Student: How can a nanobody hold on to a surface where aromatic and aliphatic side chains lie among charged ones, mostly along β-strands? That is the problem at this site on U6 snRNA-associated Sm-like protein LSm6.

The target sequence is: MSRKEPLSQFIQQIHGRPVVVKLNSGVDYRGVLACLDGYMNIALEQTEEYVNGQLKEKYGDAFLRGNNVLYISSQKRRYN

The starting nanobody is: DVQLVESGGGLVQPGGSLRLSCAASGFTFSSYDMGWFRQAPGKEREFIGAITGGDGIPFYAISEKGRFTISRDNSKNTLYLQMNSLRPEDTAVYYCAKSVNSDVITASTFVYWGQGTLVTVSS

Backbone model:
Amino acid sequence: MSRKEPLSQFIQQIHGRPVVVKLNSGVDYRGVLACLDGYMNIALEQTEEYVNGQLKEKYGDAFLRGNNVLYISSQKRRYN
Amino acid sequence: DVQLVESGGGLVQPGGSLRLSCAASGFTFSSYDMGWFRQAPGKEREFIGAITGGDGIPFYAISEKGRFTISRDNSKNTLYLQMNSLRPEDTAVYYCAKSVNSDVITASTFVYWGQGTLVTVSS
Repeated sequence: MSRKEPLSQFIQQIHGRPVVVKLNSGVDYRGVLACLDGYMNIALEQTEEYVNGQLKEKYGDAFLRGNNVLYISSQKRRYN
Repeated sequence: DVQLVESGGGLVQPGGSLRLSCAASGFTFSSYDMGWFRQAPGKEREFIGAITGGDGIPFYAISEKGRFTISRDNSKNTLYLQMNSLRPEDTAVYYCAKSVNSDVITASTFVYWGQGTLVTVSS
């Protein structure tokens, strides 16, 4: 029928996986996705903050406000 | 002066429920993220969860199993923790905490603390 639990199924598929979260400010956070809600509020673990491609800070658990989030993506390994 | 006063702790049997309150004063309560922590005897302080200022969005530590609910009532300057299905390992001193506002919210952004309220879960 419908493939229309896509947010719930997507969240389950990426839960526990490495992600990159870019904020509207341009700052990136990399970590393991622990929680994502329908307002784009995001909880990460093993979180690292990157500014201009450089690691600036390491956090453990971190929460990012959904209104600050530009996008979230899975982290893919590449051979470059 | 920032003041945070927790209340509602006590002795409760396993499987029971308890609601903790934190009365806040000395700052614009509705503007700040607020959090709950606990510290069991002989263990390090553990983050339970937090709730954002403004829009009041709760979020929880990954280890949290969905038995706890954080809420706030900005008209009463009060933060709440509803704890259900309590277990002996929930025995701890529970602390209310106020953040410094930040784009990222972590345990380290909470710098003002109450004195705590003891919760004991046992037969």

Tutor: In general, a binder has to cover nonpolar groups without burying unpaired charges. All structures and binding effects discussed here are computed, and none is measured. Residues are numbered sequentially along each chain, not by an antibody scheme. Each step alters the incumbent, the best design so far, beginning with a nanobody that the model cannot place reliably on the target.

Student: What happens with T52I in CDR2, plus I105W and T106W in CDR3?

Tutor: Predicted binding is reduced. All three add nonpolar bulk, but neither design has a dependable pose, so contacts cannot explain the result. The starting design stays.

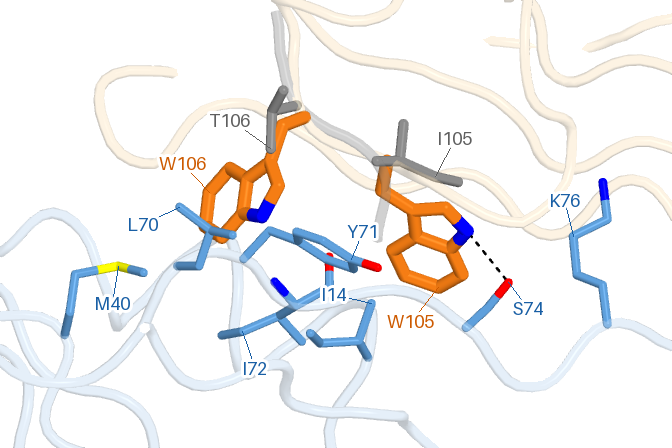
I105W and T106W near target Met40, Leu70 and Tyr71, with the old binder laid onto the new pose, old side chains gray, new ones orange and target residues blue. Throughout, dashed lines are the polar contacts of just the one model drawn; some don't hold up in repeat predictions, and the text doesn't count them.

Student: What about S108K in CDR3?

Tutor: Predicted binding is improved, and this becomes the incumbent. A credible pose appears, in which the binder's Lys108 forms a salt bridge with target Glu57, hydrogen-bonds to the backbone of target Lys58 and lies against target Tyr59. Lysine's long chain and terminal charge plausibly suit an aromatic ring beside an acid.

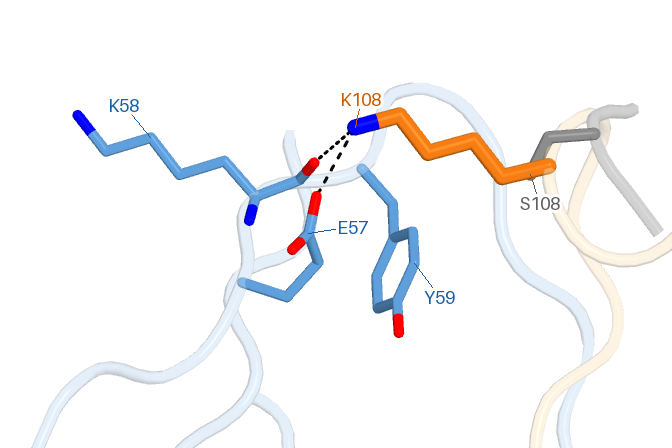
S108K with target Glu57, Lys58 and Tyr59.

Student: And I105V with K108W, both in CDR3?

Tutor: The pair is predicted to be strongly deleterious. In the incumbent, Ile105 rests on target Phe63 and shares a backbone hydrogen bond with it. Valine shortens that side chain, while tryptophan removes the charge facing target Glu57. The pose becomes uncertain, and either substitution could be responsible.

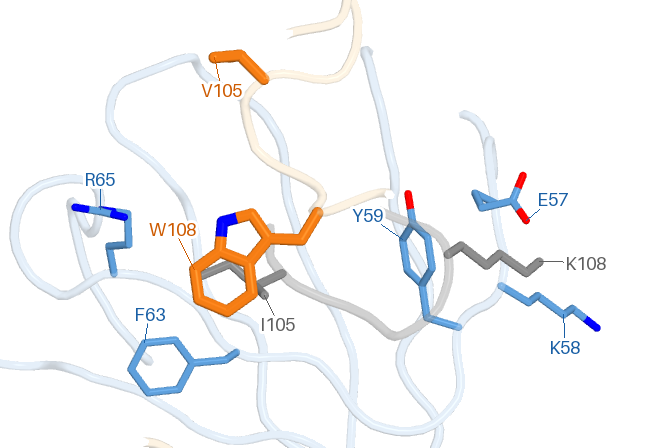
K108W and I105V laid onto the earlier pose, with target Glu57, Tyr59 and Phe63.

Student: How does I57M in CDR2 fare?

Tutor: It is less likely to bind, by the model. The binder's Ile57 only grazes target Asn41 and Phe63, and methionine makes similarly faint contact with target Asp37 and Asn41. Meanwhile, binder Asp55 loses its salt bridge to target Arg65, which may account for the cost.

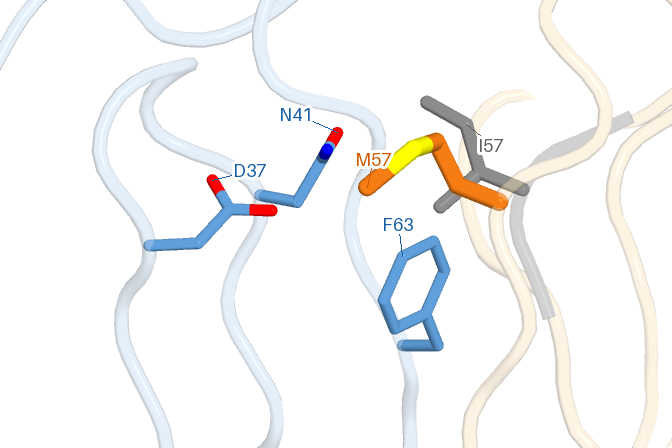
I57M with target Asp37, Asn41 and Phe63.

Student: What follows from D33S in CDR1 and F59H in CDR2?

Tutor: Predicted binding is greatly reduced, with no reliable pose. The binder's Asp33 pairs with target Arg65, and its Phe59 sits against target Phe63. Serine gives up the charge and histidine makes the ring more polar, but this step cannot separate their effects.

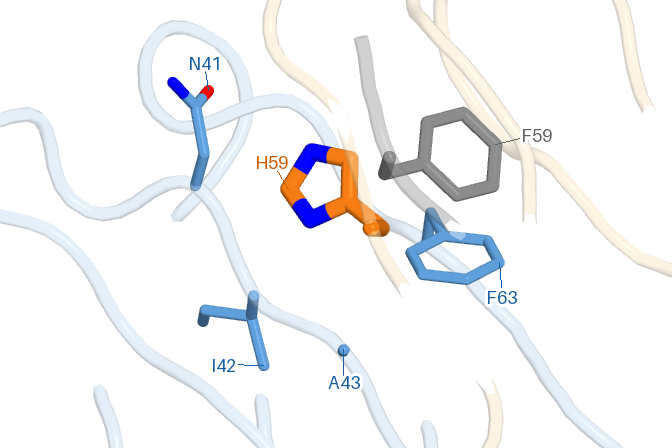
F59H with target Asn41, Ile42, Ala43 and Phe63.

Student: What does G53D in CDR2 do?

Tutor: It is predicted to be deleterious. The binder's Gly53 hydrogen-bonds through its backbone to target Arg65, whereas the variant cannot be placed with confidence. An acid near arginine sounds attractive, but the loop may depend on glycine's small size or backbone freedom.

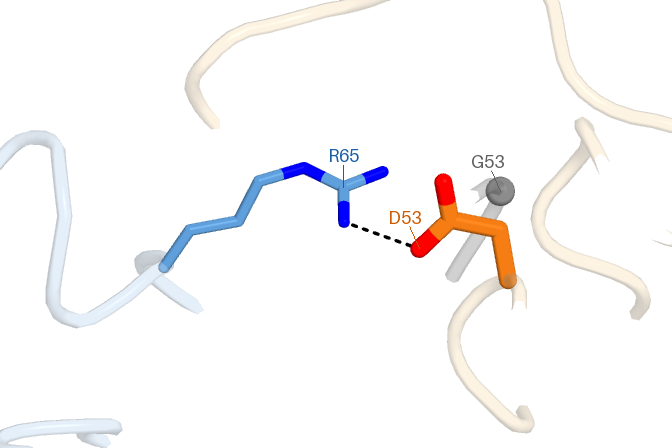
G53D with target Arg65.

Student: And K108H alone?

Tutor: Predicted binding is sharply reduced, and the pose is no longer clear. Histidine is shorter than lysine and mostly uncharged, so it probably cannot replace the bonds to target Glu57 and Lys58, on which this incumbent seems to rely.

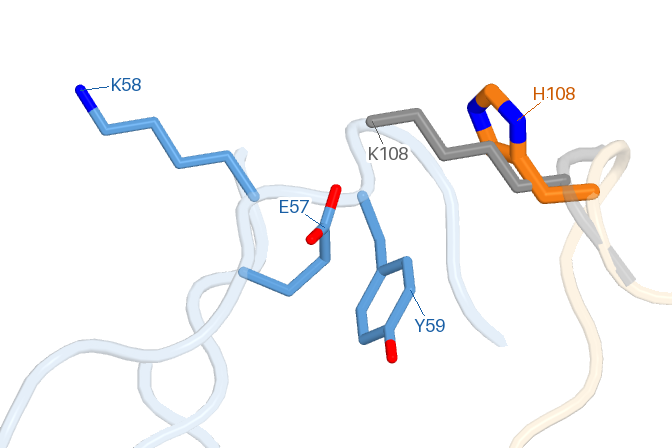
K108H with target Glu57, Lys58 and Tyr59.

Student: What about the neighboring substitution, A107R?

Tutor: The variant is less likely to bind, by the model. The binder's Ala107 has no lasting target contact. Arginine gains a hydrogen bond to the backbone of target Lys58, but binder Lys108 loses its own. Binder framework residue Ile62 also loses its packing and backbone hydrogen bond with target Asp61. The gain apparently fails to repay the losses.

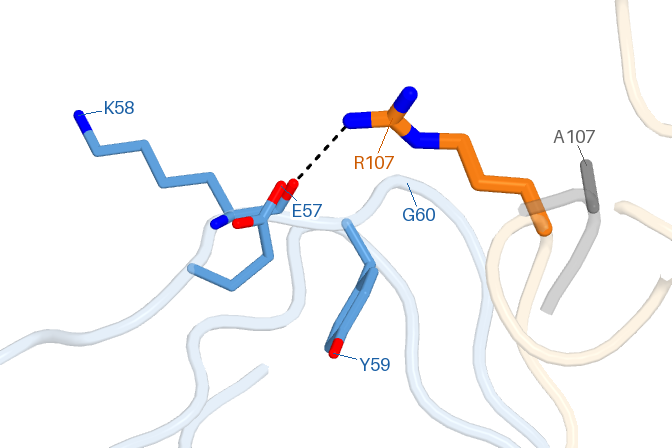
A107R with target Glu57, Lys58, Tyr59 and Gly60.

Student: How does D33P in CDR1 turn out?

Tutor: It is predicted to be highly deleterious, leaving no trustworthy pose. Proline cannot keep the salt bridge to target Arg65, and its rigid ring may also distort the loop.

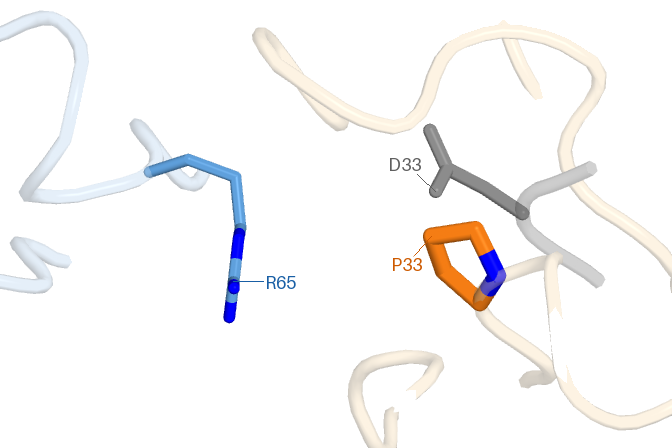
D33P with target Arg65.

Student: And V104L in CDR3?

Tutor: Predicted binding is reduced. The binder's Val104 nestles against target Tyr29, Tyr59 and Leu64. Leucine keeps these and also reaches target Ala62, but binder Thr52 stops packing against target Arg65. The larger side chain may shift the binder enough to loosen another loop.

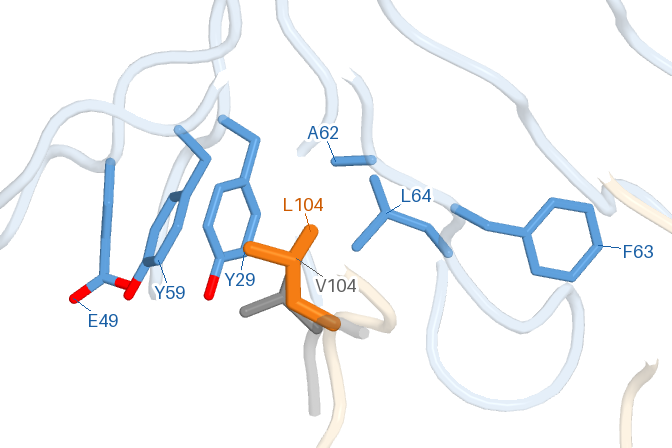
V104L with target Tyr29, Tyr59, Ala62 and Leu64.

Student: What comes of T52W with T106D?

Tutor: This design is much less likely to bind, by the model, and has no settled pose. The binder's Thr52 lies against target Phe63 and Arg65, and its Thr106 against target Tyr59 and Ala62. Tryptophan may crowd the first spot and aspartate may bury a charge at the second, though neither effect is isolated.

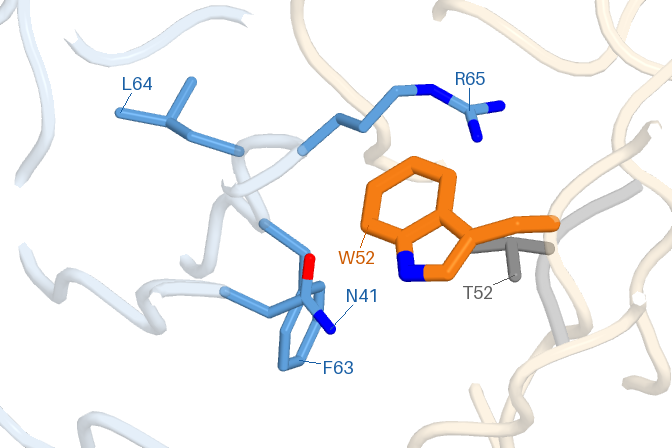
T52W with target Asn41, Phe63, Leu64 and Arg65.

Student: What about I57S in CDR2, with V100I and K108S in CDR3?

Tutor: Predicted binding is greatly reduced, and the placement becomes uncertain. The serines remove the binder's lightly touching Ile57 and its charged partner for target Glu57, while binder Val100 has no stable contact to lose. No single substitution can be blamed. The incumbent still carries only S108K.

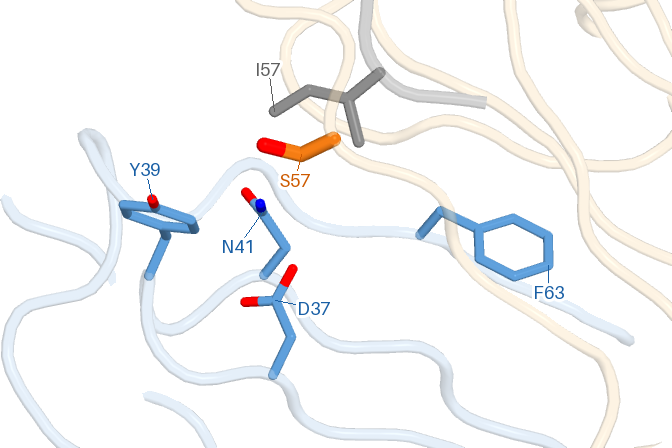
I57S with target Asp37, Tyr39, Asn41 and Phe63.

Student: And D103Q with T109I, both in CDR3?

Tutor: The pair is predicted to be beneficial, and both are carried forward. The binder's Asp103 only brushes the target around Leu23, Ser25 and Arg65. Glutamine rests on target Leu23 and hydrogen-bonds to target Ser25 and Tyr29, so a longer, neutral amide may fit this partly nonpolar spot. Binder position 109 makes no persistent contact before or after, yet it could still contribute.

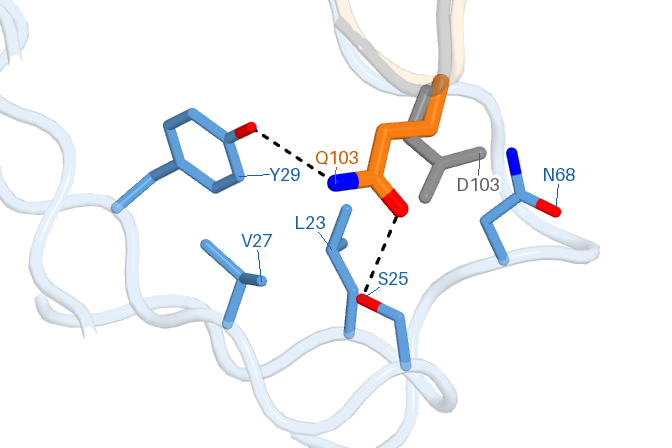
D103Q with target Leu23, Ser25 and Tyr29.

Student: What happens with Y32S, G56S and S99G, one in each CDR?

Tutor: Predicted binding is improved, and all three join the incumbent. None of these positions touches the target consistently in either design, so their contacts offer no explanation. An effect on loop shape is possible.

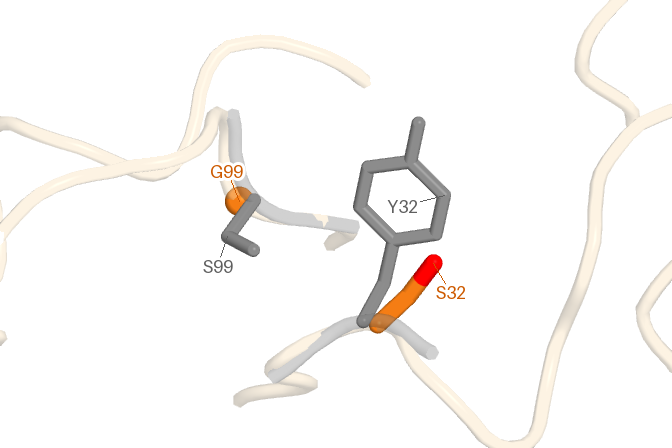
Y32S and S99G, with no target residue near enough to be drawn.

Student: How about I57V?

Tutor: Predicted binding is essentially unchanged, so the incumbent stays. Its Ile57 now sits against target Phe63, and valine does the same, suggesting that isoleucine's extra carbon adds little.

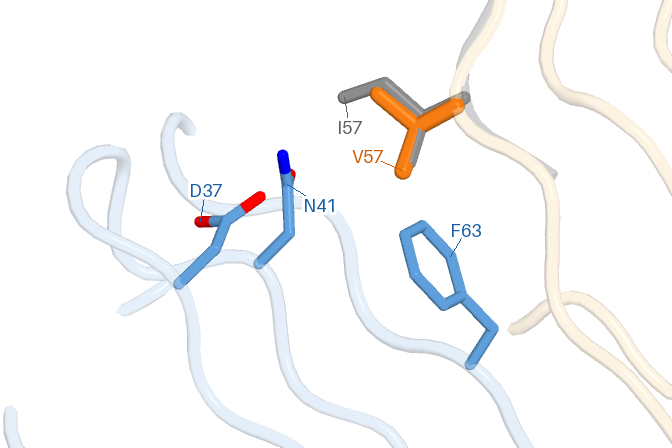
I57V with target Asp37, Asn41 and Phe63.

Student: What does K108S do by itself?

Tutor: It is predicted to be about neutral, and lysine is retained. Serine gives up the bonds to target Glu57 and Lys58 and only skims target Tyr59. Since lysine helps in the starting design, the substitutions adopted since then may have made the interface less dependent on it.

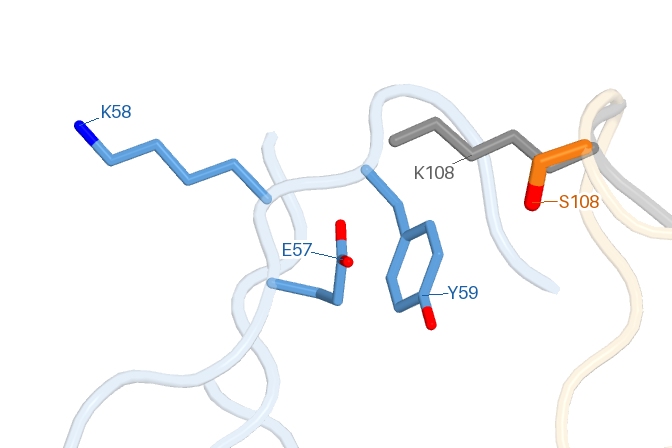
K108S with target Glu57, Lys58 and Tyr59.

Student: And T52D with K108N?

Tutor: Predicted binding is sharply reduced, with no dependable pose. Aspartate puts a charge where binder Thr52 meets target Phe63 and Arg65, and asparagine cannot form the salt bridge to target Glu57. This incumbent's tolerance of serine at 108 casts suspicion on T52D, but asparagine need not behave like serine.

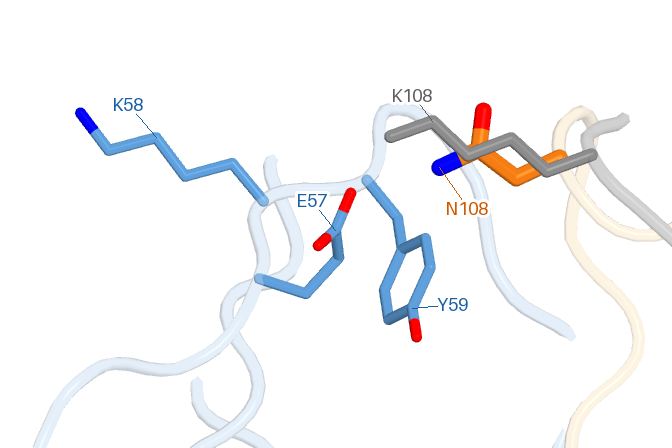
K108N with target Glu57, Lys58 and Tyr59.

Student: What about V100I with Q103D?

Tutor: Together they are predicted to be roughly neutral, and neither is kept. Binder position 100 still has no regular contact. Aspartate at 103 trades packing against target Leu23 and a hydrogen bond to target Ser25 for glancing contacts. Unless isoleucine compensates, glutamine matters less here than its contacts suggest.

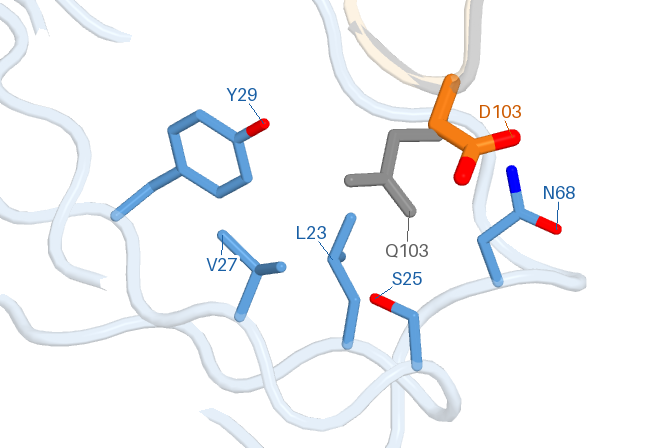
Q103D with target Leu23, Ser25 and Asn68.

Student: How does I105F fare?

Tutor: It is far less likely to bind, by the model, and cannot be placed reliably. Two aromatic rings can stack, but here the bulkier side chain may crowd target Phe63 and disturb the backbone hydrogen bond that binder Ile105 makes with it.

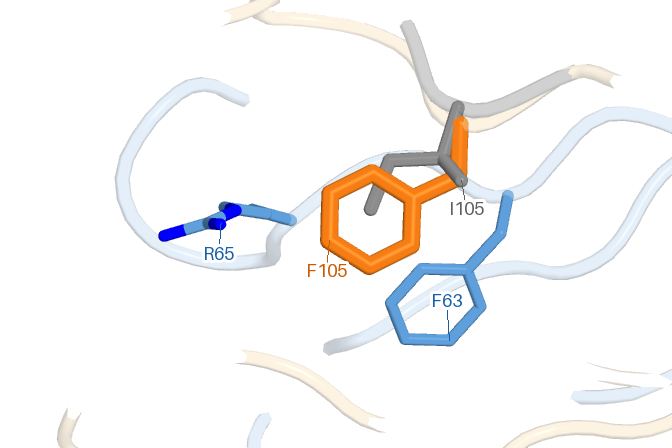
I105F with target Phe63 and Arg65.

Student: Which design is best overall?

Tutor: The one carrying Y32S, G56S, S99G, D103Q, S108K and T109I. Its predicted binding is greatly improved over the start, although confidence in the modelled interface is only moderate.

Its sequence is: DVQLVESGGGLVQPGGSLRLSCAASGFTFSSSDMGWFRQAPGKEREFIGAITGGDSIPFYAISEKGRFTISRDNSKNTLYLQMNSLRPEDTAVYYCAKGVNSQVITAKIFVYWGQGTLVTVSS

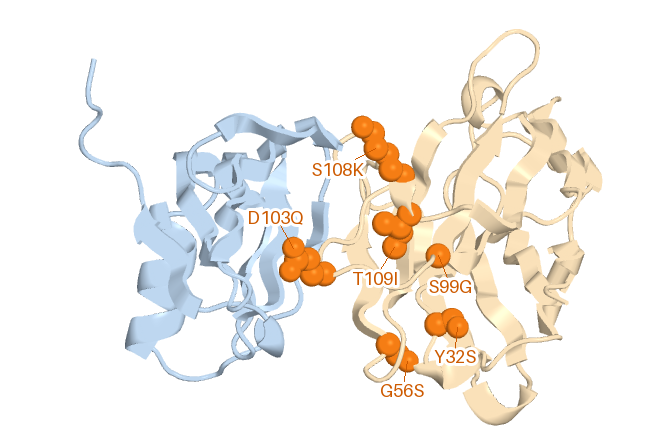
The whole final complex, with the target pale blue, the binder pale orange and side chains that differ from the start as orange spheres.

Student: So what does this target want from a binder?

Tutor: The predictions favor an interface built around target Phe63 and Arg65. The binder meets the arginine with acidic Asp33 and Asp55 and the backbone of Gly53. It surrounds the phenylalanine with compact Thr52, isoleucine or valine at 57, aromatic Phe59 and Ile105, which also pairs with the target backbone. Binder Val104 and Thr106 cover the patch around target Tyr59, and framework Ile62 meets target Glu45 and Asp61.

A binder lysine at 108 facing target Glu57 and a glutamine at 103 near target Leu23 and Ser25 both suit the modelled site, though each appears dispensable in the best design. The predictions disfavor extra bulk at binder positions 104 and 105, proline at 33, aspartate at 53, methionine at 57, arginine at 107 and histidine at 108. Replacing binder Thr52 also looks risky, though it is only ever changed alongside other residues. Above all, they warn against gaining one contact at the expense of those the other loops already make.